The target is a DUF192 domain-containing protein from a Chloroflexota bacterium.

Target sequence: MPGVSSGYPEPGAAPATEPTVVPDTEITATVEGHQLRLLVVATPEKRAQGLMFVQELPDDTGMLFVFPMDTPLSFWMRNTYIPLSVAFLDAEGRILNIEDMQPLDESLHSSVAPARYALEVNQGWFAARGIGPGAVVEFTLPPDLVVQ

Starting binder sequence: NSDDFKKYLGSGTMQDAMEFFLKQGLSNEEITELFKDLLSEKDLEKFKKMLEEYAEAFKKRAAQ

All structures and outcomes described here come from computation, and none has been measured.

## Candidate 1: M50Y

M50Y, in the binder's fourth helix, leaves the ranking about the same. Neither version settles into a reliable pose on the target, so there are no contacts to interpret. The starting design remains the baseline.

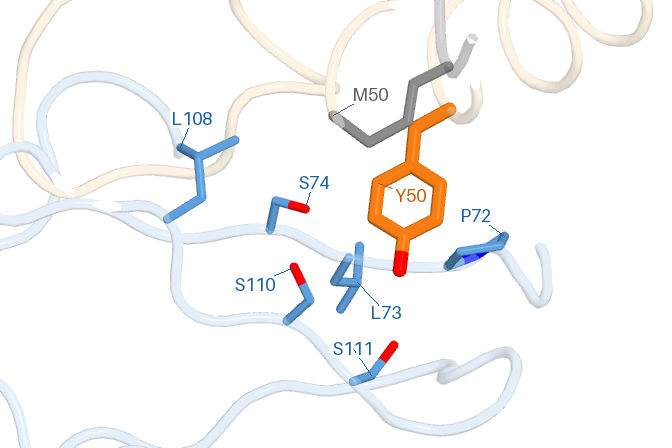
M50Y near target P72, L73, S74 and L108, with the old side chain gray, the new one orange and target residues blue. Here and below, any dashes link polar atoms that lie close in one sampled model; the text goes by what most predictions agree on, which may be fewer bonds.

## Candidate 2: T13S

With T13S, in the loop between the binder's first two helices, computed binding goes up. A credible pose now emerges, with S13 resting against target F67 and F75. Serine keeps threonine's hydroxyl but lacks its methyl group, and an unbranched side chain may fit more easily beside these rings. This candidate becomes the baseline.

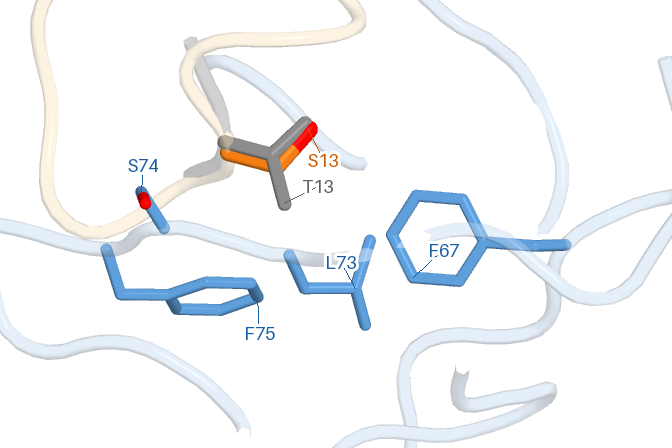
T13S beside target F67, L73, S74 and F75.

## Candidate 3: K6V+G10N

Predicted affinity is much higher with K6V+G10N, both in helix 1. K6 only grazed target N79, and V6 has no lasting contact. N10 keeps glycine's backbone hydrogen bond to target W76, gives up the one to A48, and adds packing and a hydrogen bond with R78.

The neighbors rearrange too. Binder K7 gains a salt bridge to target E45 and binder Y8 meets P44, while binder L9 loses contacts with W76 and N79, and S11 with L51. The new polar contacts plausibly help, but neither edit can be credited alone. Both enter the baseline.

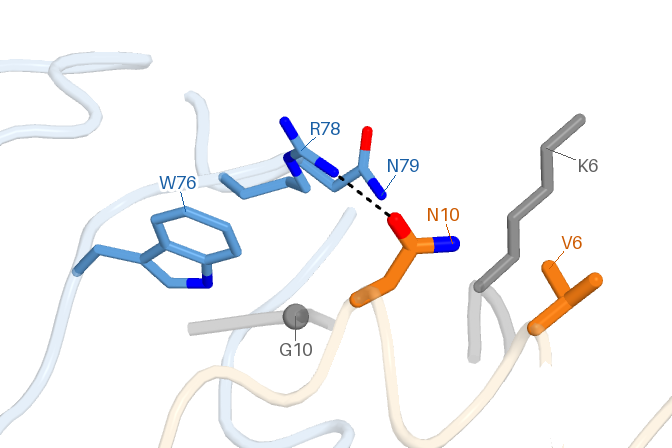
K6V+G10N near target W76, R78 and N79, with the old binder laid onto the new pose.

## Candidate 4: M14Q

M14Q, at the start of helix 2, ranks level with the baseline. Glutamine retains the backbone hydrogen bond to target S74 and the packing on S74 and L108, but loses methionine's contact with W76. A flexible side chain of similar length seems to serve even when it is polar. M14 stays.

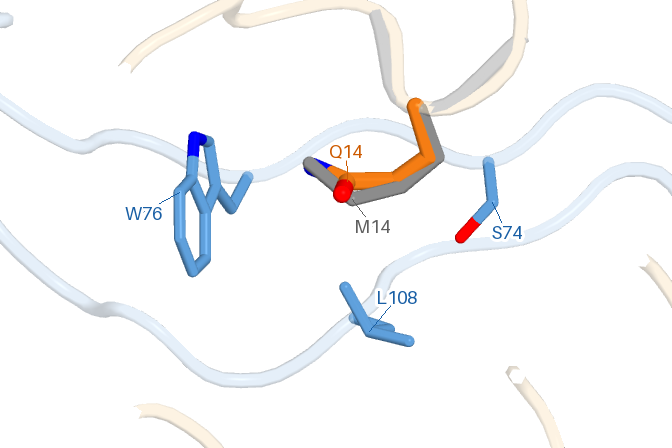
M14Q among target S74, W76 and L108.

## Candidate 5: L9F+S11A

Computed binding goes down with L9F+S11A. In helix 1, F9 only brushes target W76 and R78, as leucine did. In the loop, A11 preserves serine's packing on A48 and its backbone hydrogen bond to W76. The contacts do not explain the decline, and neither edit is kept.

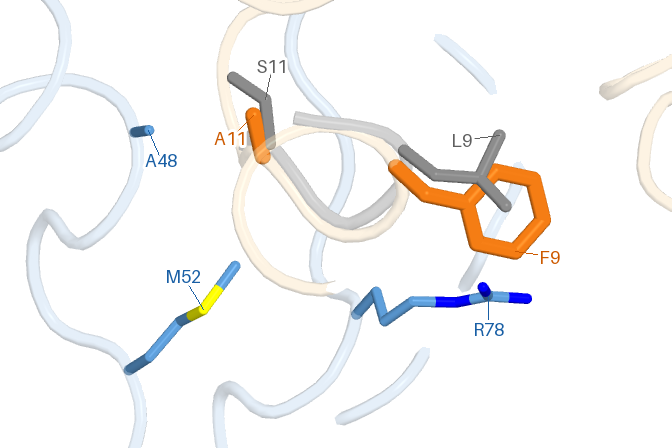
L9F+S11A near target A48, M52 and R78.

## Candidate 6: S13G

The loop edit S13G ranks far lower. Serine packed on target F75, whereas glycine hardly reaches S74 or F75, and binder N10 loses its backbone hydrogen bond to W76. Removing the side chain probably leaves a gap and loosens the loop, so smaller is not always better here. The baseline keeps S13.

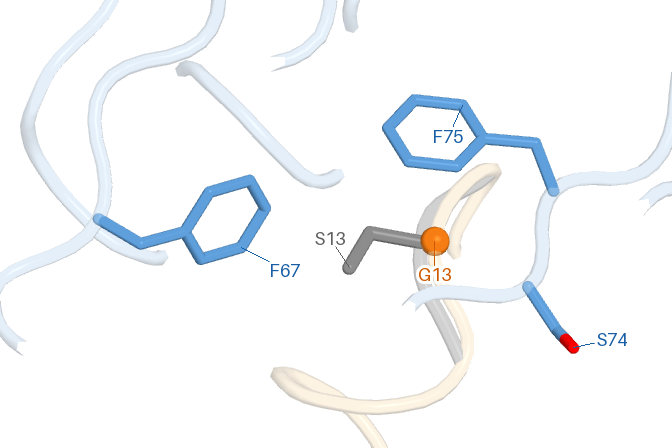
S13G beside target F67, S74 and F75.

## Candidate 7: G12W

G12W, in the same loop, makes predicted affinity much lower. Glycine formed backbone hydrogen bonds with both target A48 and W76. Tryptophan reaches into a pocket that includes M52, F65, F75, T80 and L84, and it hydrogen-bonds to E120, but the backbone bond to W76 disappears. The rigid ring may fit only by displacing the loop, at a cost that extra packing cannot repay. The edit is dropped.

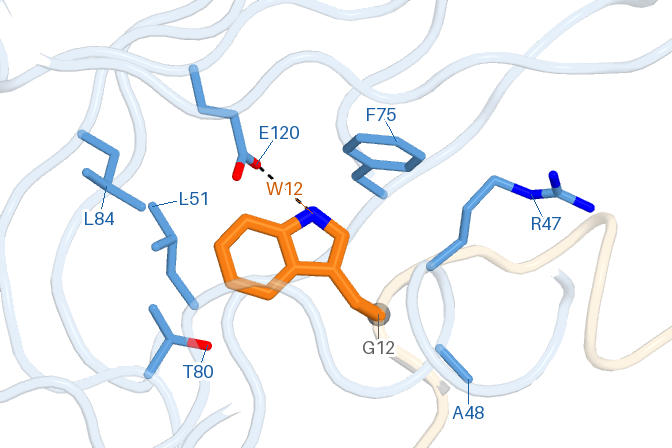
G12W among target R47, A48, L51, F75, T80, L84 and E120.

## Candidate 8: Y8K+F47I

Computed binding falls sharply with Y8K+F47I. In helix 1, tyrosine lay against target P44 and A48 and hydrogen-bonded to the E45 backbone, while lysine merely skims M52. In helix 4, I47 presses on target L108, which phenylalanine scarcely reached.

The pose shifts, bringing binder L9, N10 and A57 against target W76, M52 and M69, respectively, but breaking the K7 salt bridge to E45 and the N10 hydrogen bond to R78. Losing the tyrosine anchor is a plausible cause, though F47I may contribute. The baseline stands.

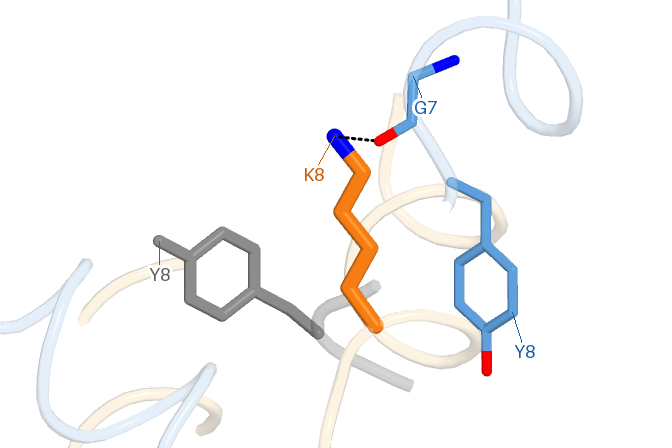
The Y8K edit near the target's own G7 and Y8, with the old binder laid onto the new pose.

## Candidate 9: D43Y

D43Y, in helix 4, ranks well below the baseline. Aspartate both packed on target L108 and hydrogen-bonded to its backbone, whereas tyrosine only packs on S107 and L108. Farther off, binder N10 and G12 lose backbone bonds to target W76 and A48, and binder D16 leaves P44. The short carboxylate appears to set the binder's position in a way the ring cannot. D43 is retained.

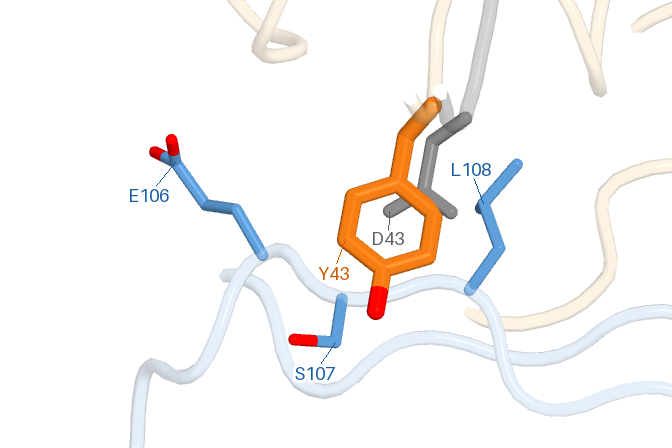
D43Y beside target E106, S107 and L108.

## Candidate 10: F47M

Predicted affinity is much lower with F47M in helix 4. Both side chains make only glancing contact with target L108, yet binder N10 loses its backbone hydrogen bond to W76. Direct contacts at position 47 do not account for this. The phenylalanine may instead brace the binder's own fold, and it stays in the baseline.

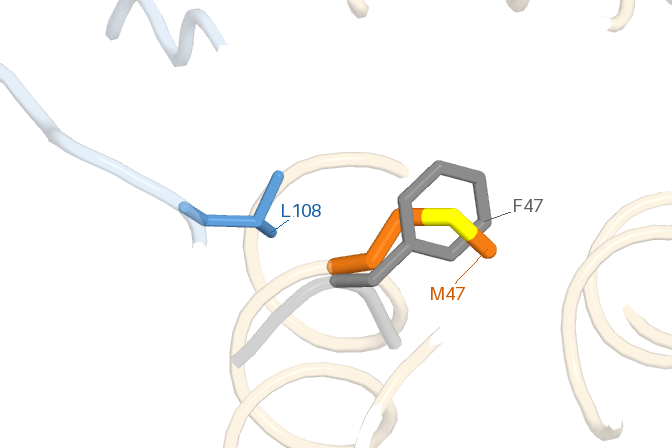
F47M near target L108.

## Candidate 11: S13V

With S13V in the loop, computed binding goes down. Valine touches target R47, F65 and F67 as well as serine's partner F75, but the backbone bond from binder N10 to W76 is lost. Valine branches close to the backbone, like the original threonine, so both may crowd a site that glycine underfills. Serine is kept.

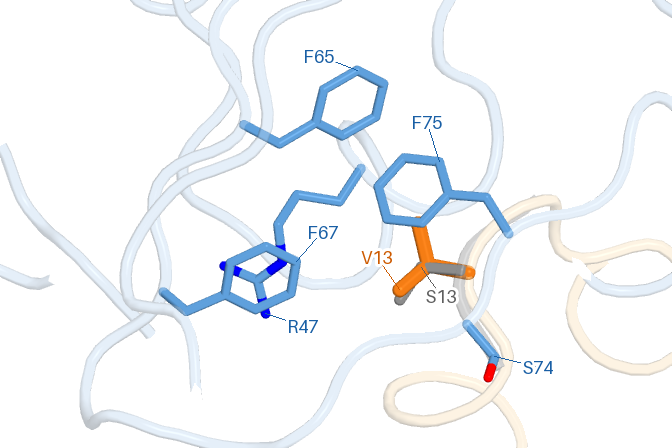
S13V among target R47, F65, F67, S74 and F75.

## Candidate 12: M14L

The helix 2 edit M14L ranks far lower. Leucine keeps methionine's backbone bond to target S74 and its packing on S74, W76 and L108, and adds F75. Again, however, binder N10 loses its backbone bond to W76. Since glutamine was tolerated, shape seems to matter more than hydrophobicity, with the branched leucine perhaps nudging the adjacent loop aside. The baseline is unchanged.

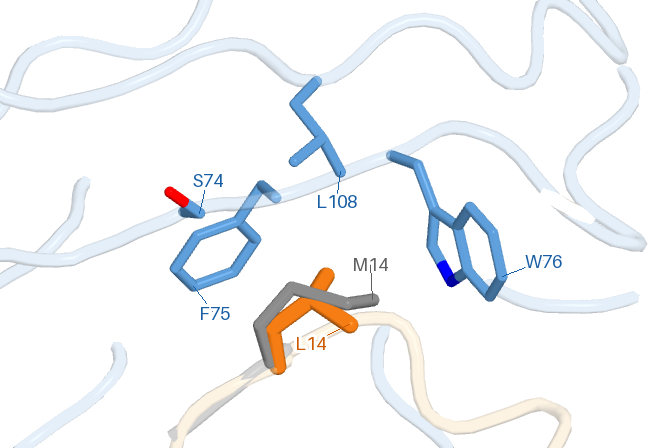
M14L among target S74, F75, W76 and L108.

## Candidate 13: L9A+R61A

L9A+R61A lowers predicted affinity by a large margin. Position 9 in helix 1 remains at the fringe of target W76 and R78, while A61 in helix 4 loses arginine's packing on M69. Binder S13 and K46 gain contacts with target F67 and L108, but binder K7 and Y8 lose their polar links to E45, and M50 leaves P72. Trimming these side chains may unsettle both helices, though the two effects cannot be separated. Neither edit is adopted.

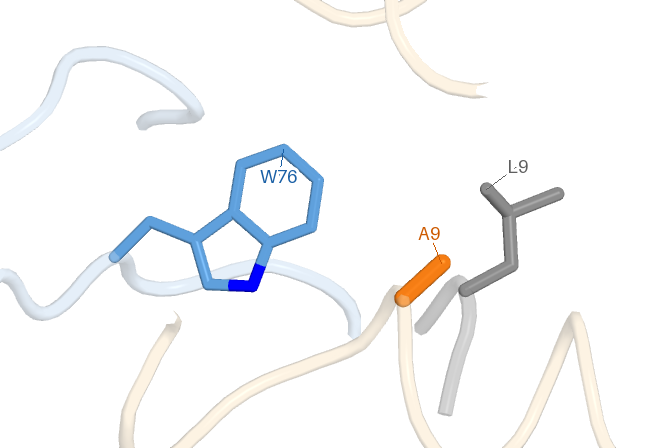
The L9A edit beside target W76.

## Candidate 14: G12R

Computed binding goes up with G12R in the loop. Arginine preserves glycine's backbone hydrogen bonds with target A48 and W76. Its side chain packs on A48, M52, F75 and T80, hydrogen-bonds to the W76 backbone and forms a salt bridge with E120. Binder S13 also regains contact with F67.

Unlike tryptophan, a slender, flexible arginine can apparently enter the pocket without disturbing the loop, and its positive tip complements the glutamate. G12R joins the baseline.

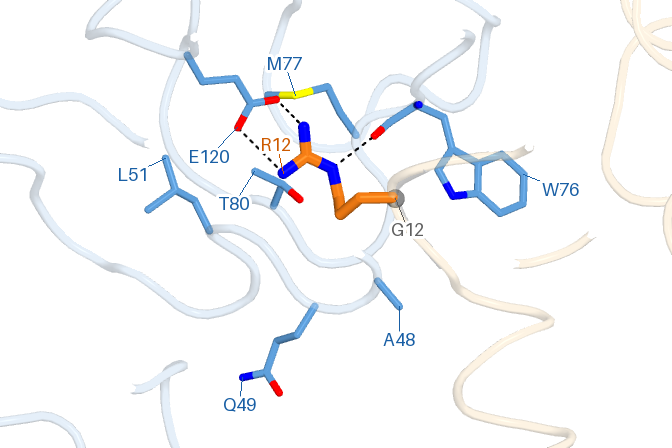
G12R among target A48, Q49, L51, W76, M77, T80 and E120.

## Candidate 15: Q15N

Predicted affinity is essentially unchanged by Q15N in helix 2. The shorter amide still hydrogen-bonds to the backbone of target P72 and S74 and packs on L73, although binder M50 slips away from P72. Either length seems able to present the necessary polar group. The baseline keeps Q15.

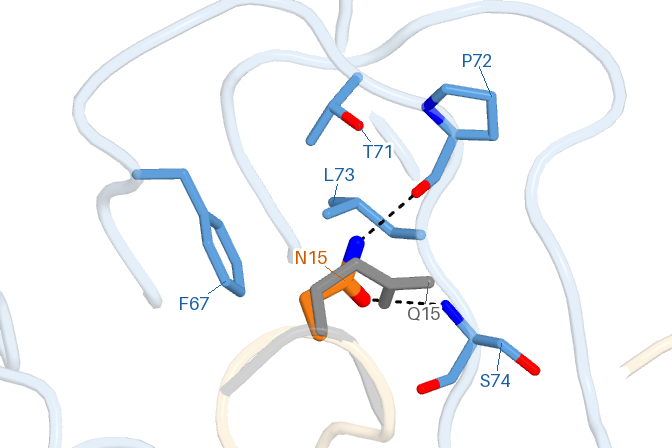
Q15N beside target F67, T71, P72, L73 and S74.

## Candidate 16: F35Y

F35Y, in helix 3, ranks about the same as the baseline. Both rings pack on target W76, and the added hydroxyl finds no partner on the target, which likely explains why little changes. F35 remains.

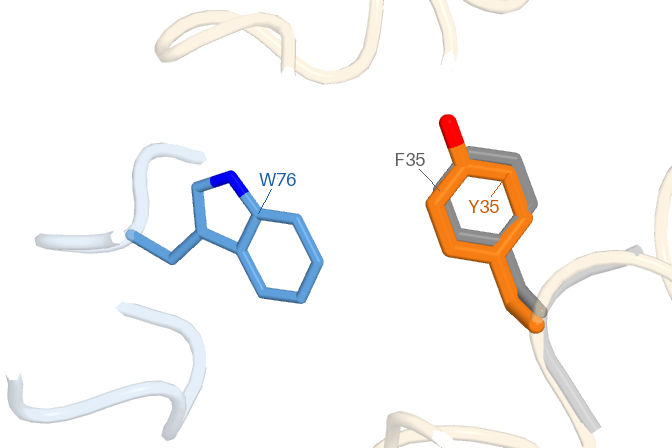
F35Y against target W76.

## Candidate 17: D16N+F47M

Computed binding drops steeply with D16N+F47M. In helix 2, N16 still packs on target P44 and R47, but trades aspartate's salt bridge with R47 for hydrogen bonds to R47 and the P44 backbone. In helix 4, M47 loses even the faint contact with target L108. Binder Y8 and K46 gain contacts with E45 and S110, while R61 leaves M69.

F47M alone already ranked far lower on an earlier baseline, so this result cannot show what the salt bridge is worth. Both edits are discarded.

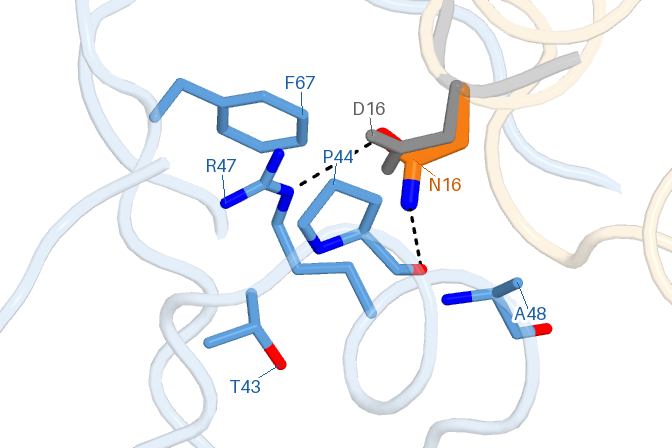
The D16N edit among target T43, P44, R47, A48 and F67.

## Candidate 18: N10Y+D16A

N10Y+D16A gives lower predicted affinity. In helix 1, Y10 keeps the backbone bond to target W76 and the packing on R78, but loses the hydrogen bond to R78. In helix 2, A16 packs on P44, R47 and A48 without the salt bridge to R47. Binder Y8 and Y54 gain some packing, while K7, R12 and S13 each lose some. Giving up polar links to two target arginines probably outweighs the gains, though neither edit is isolated. The baseline holds.

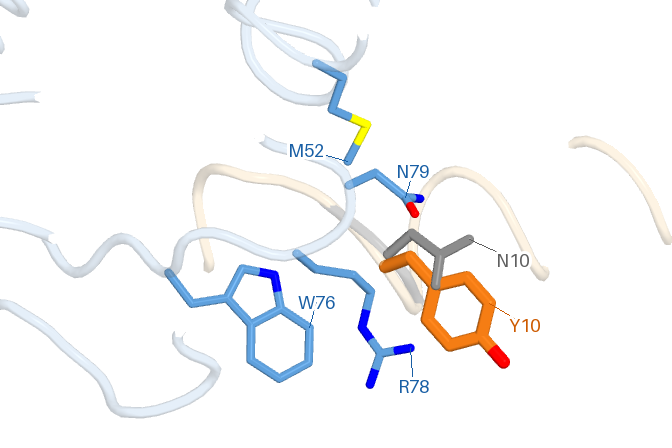
The N10Y edit near target M52, W76, R78 and N79.

## What the target wants

The best design is candidate 14, which carries K6V+G10N+G12R+T13S. It ranks far higher than the start, and its interface is predicted with confidence.

Final binder sequence: NSDDFVKYLNSRSMQDAMEFFLKQGLSNEEITELFKDLLSEKDLEKFKKMLEEYAEAFKKRAAQ

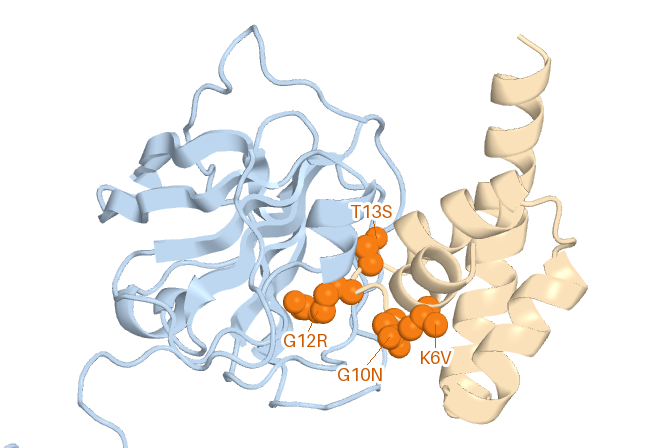
The whole final complex, with the target pale blue, the binder pale orange and side chains that differ from the start shown as orange spheres.

The predictions favor a binder whose residues 10 to 14 make backbone hydrogen bonds with target A48, S74 and W76. Within that stretch, they prefer arginine at 12 to reach target E120, a small unbranched serine at 13, and a flexible methionine or glutamine at 14. Either amide suits position 15, and either phenylalanine or tyrosine suits 35. Binder D43 is favored for its bond to the target L108 backbone, and F47 is worth keeping despite its slight contact.

Around this core, the modelled interface pairs binder K7 with target E45, Y8 with P44 and A48, N10 with R78, and D16 with R47, although no single edit establishes their separate value. Binder L38 and L39 add hydrophobic cover over target W76, while M50 and R61 rest on P72 and M69.

The predictions argue against tryptophan at 12, glycine or branching at 13, leucine at 14, tyrosine at 43 and methionine at 47. Each of these, as an edit to the baseline, costs a backbone hydrogen bond to target W76, even when it adds packing. Extra contact is favored when it leaves that backbone pairing intact.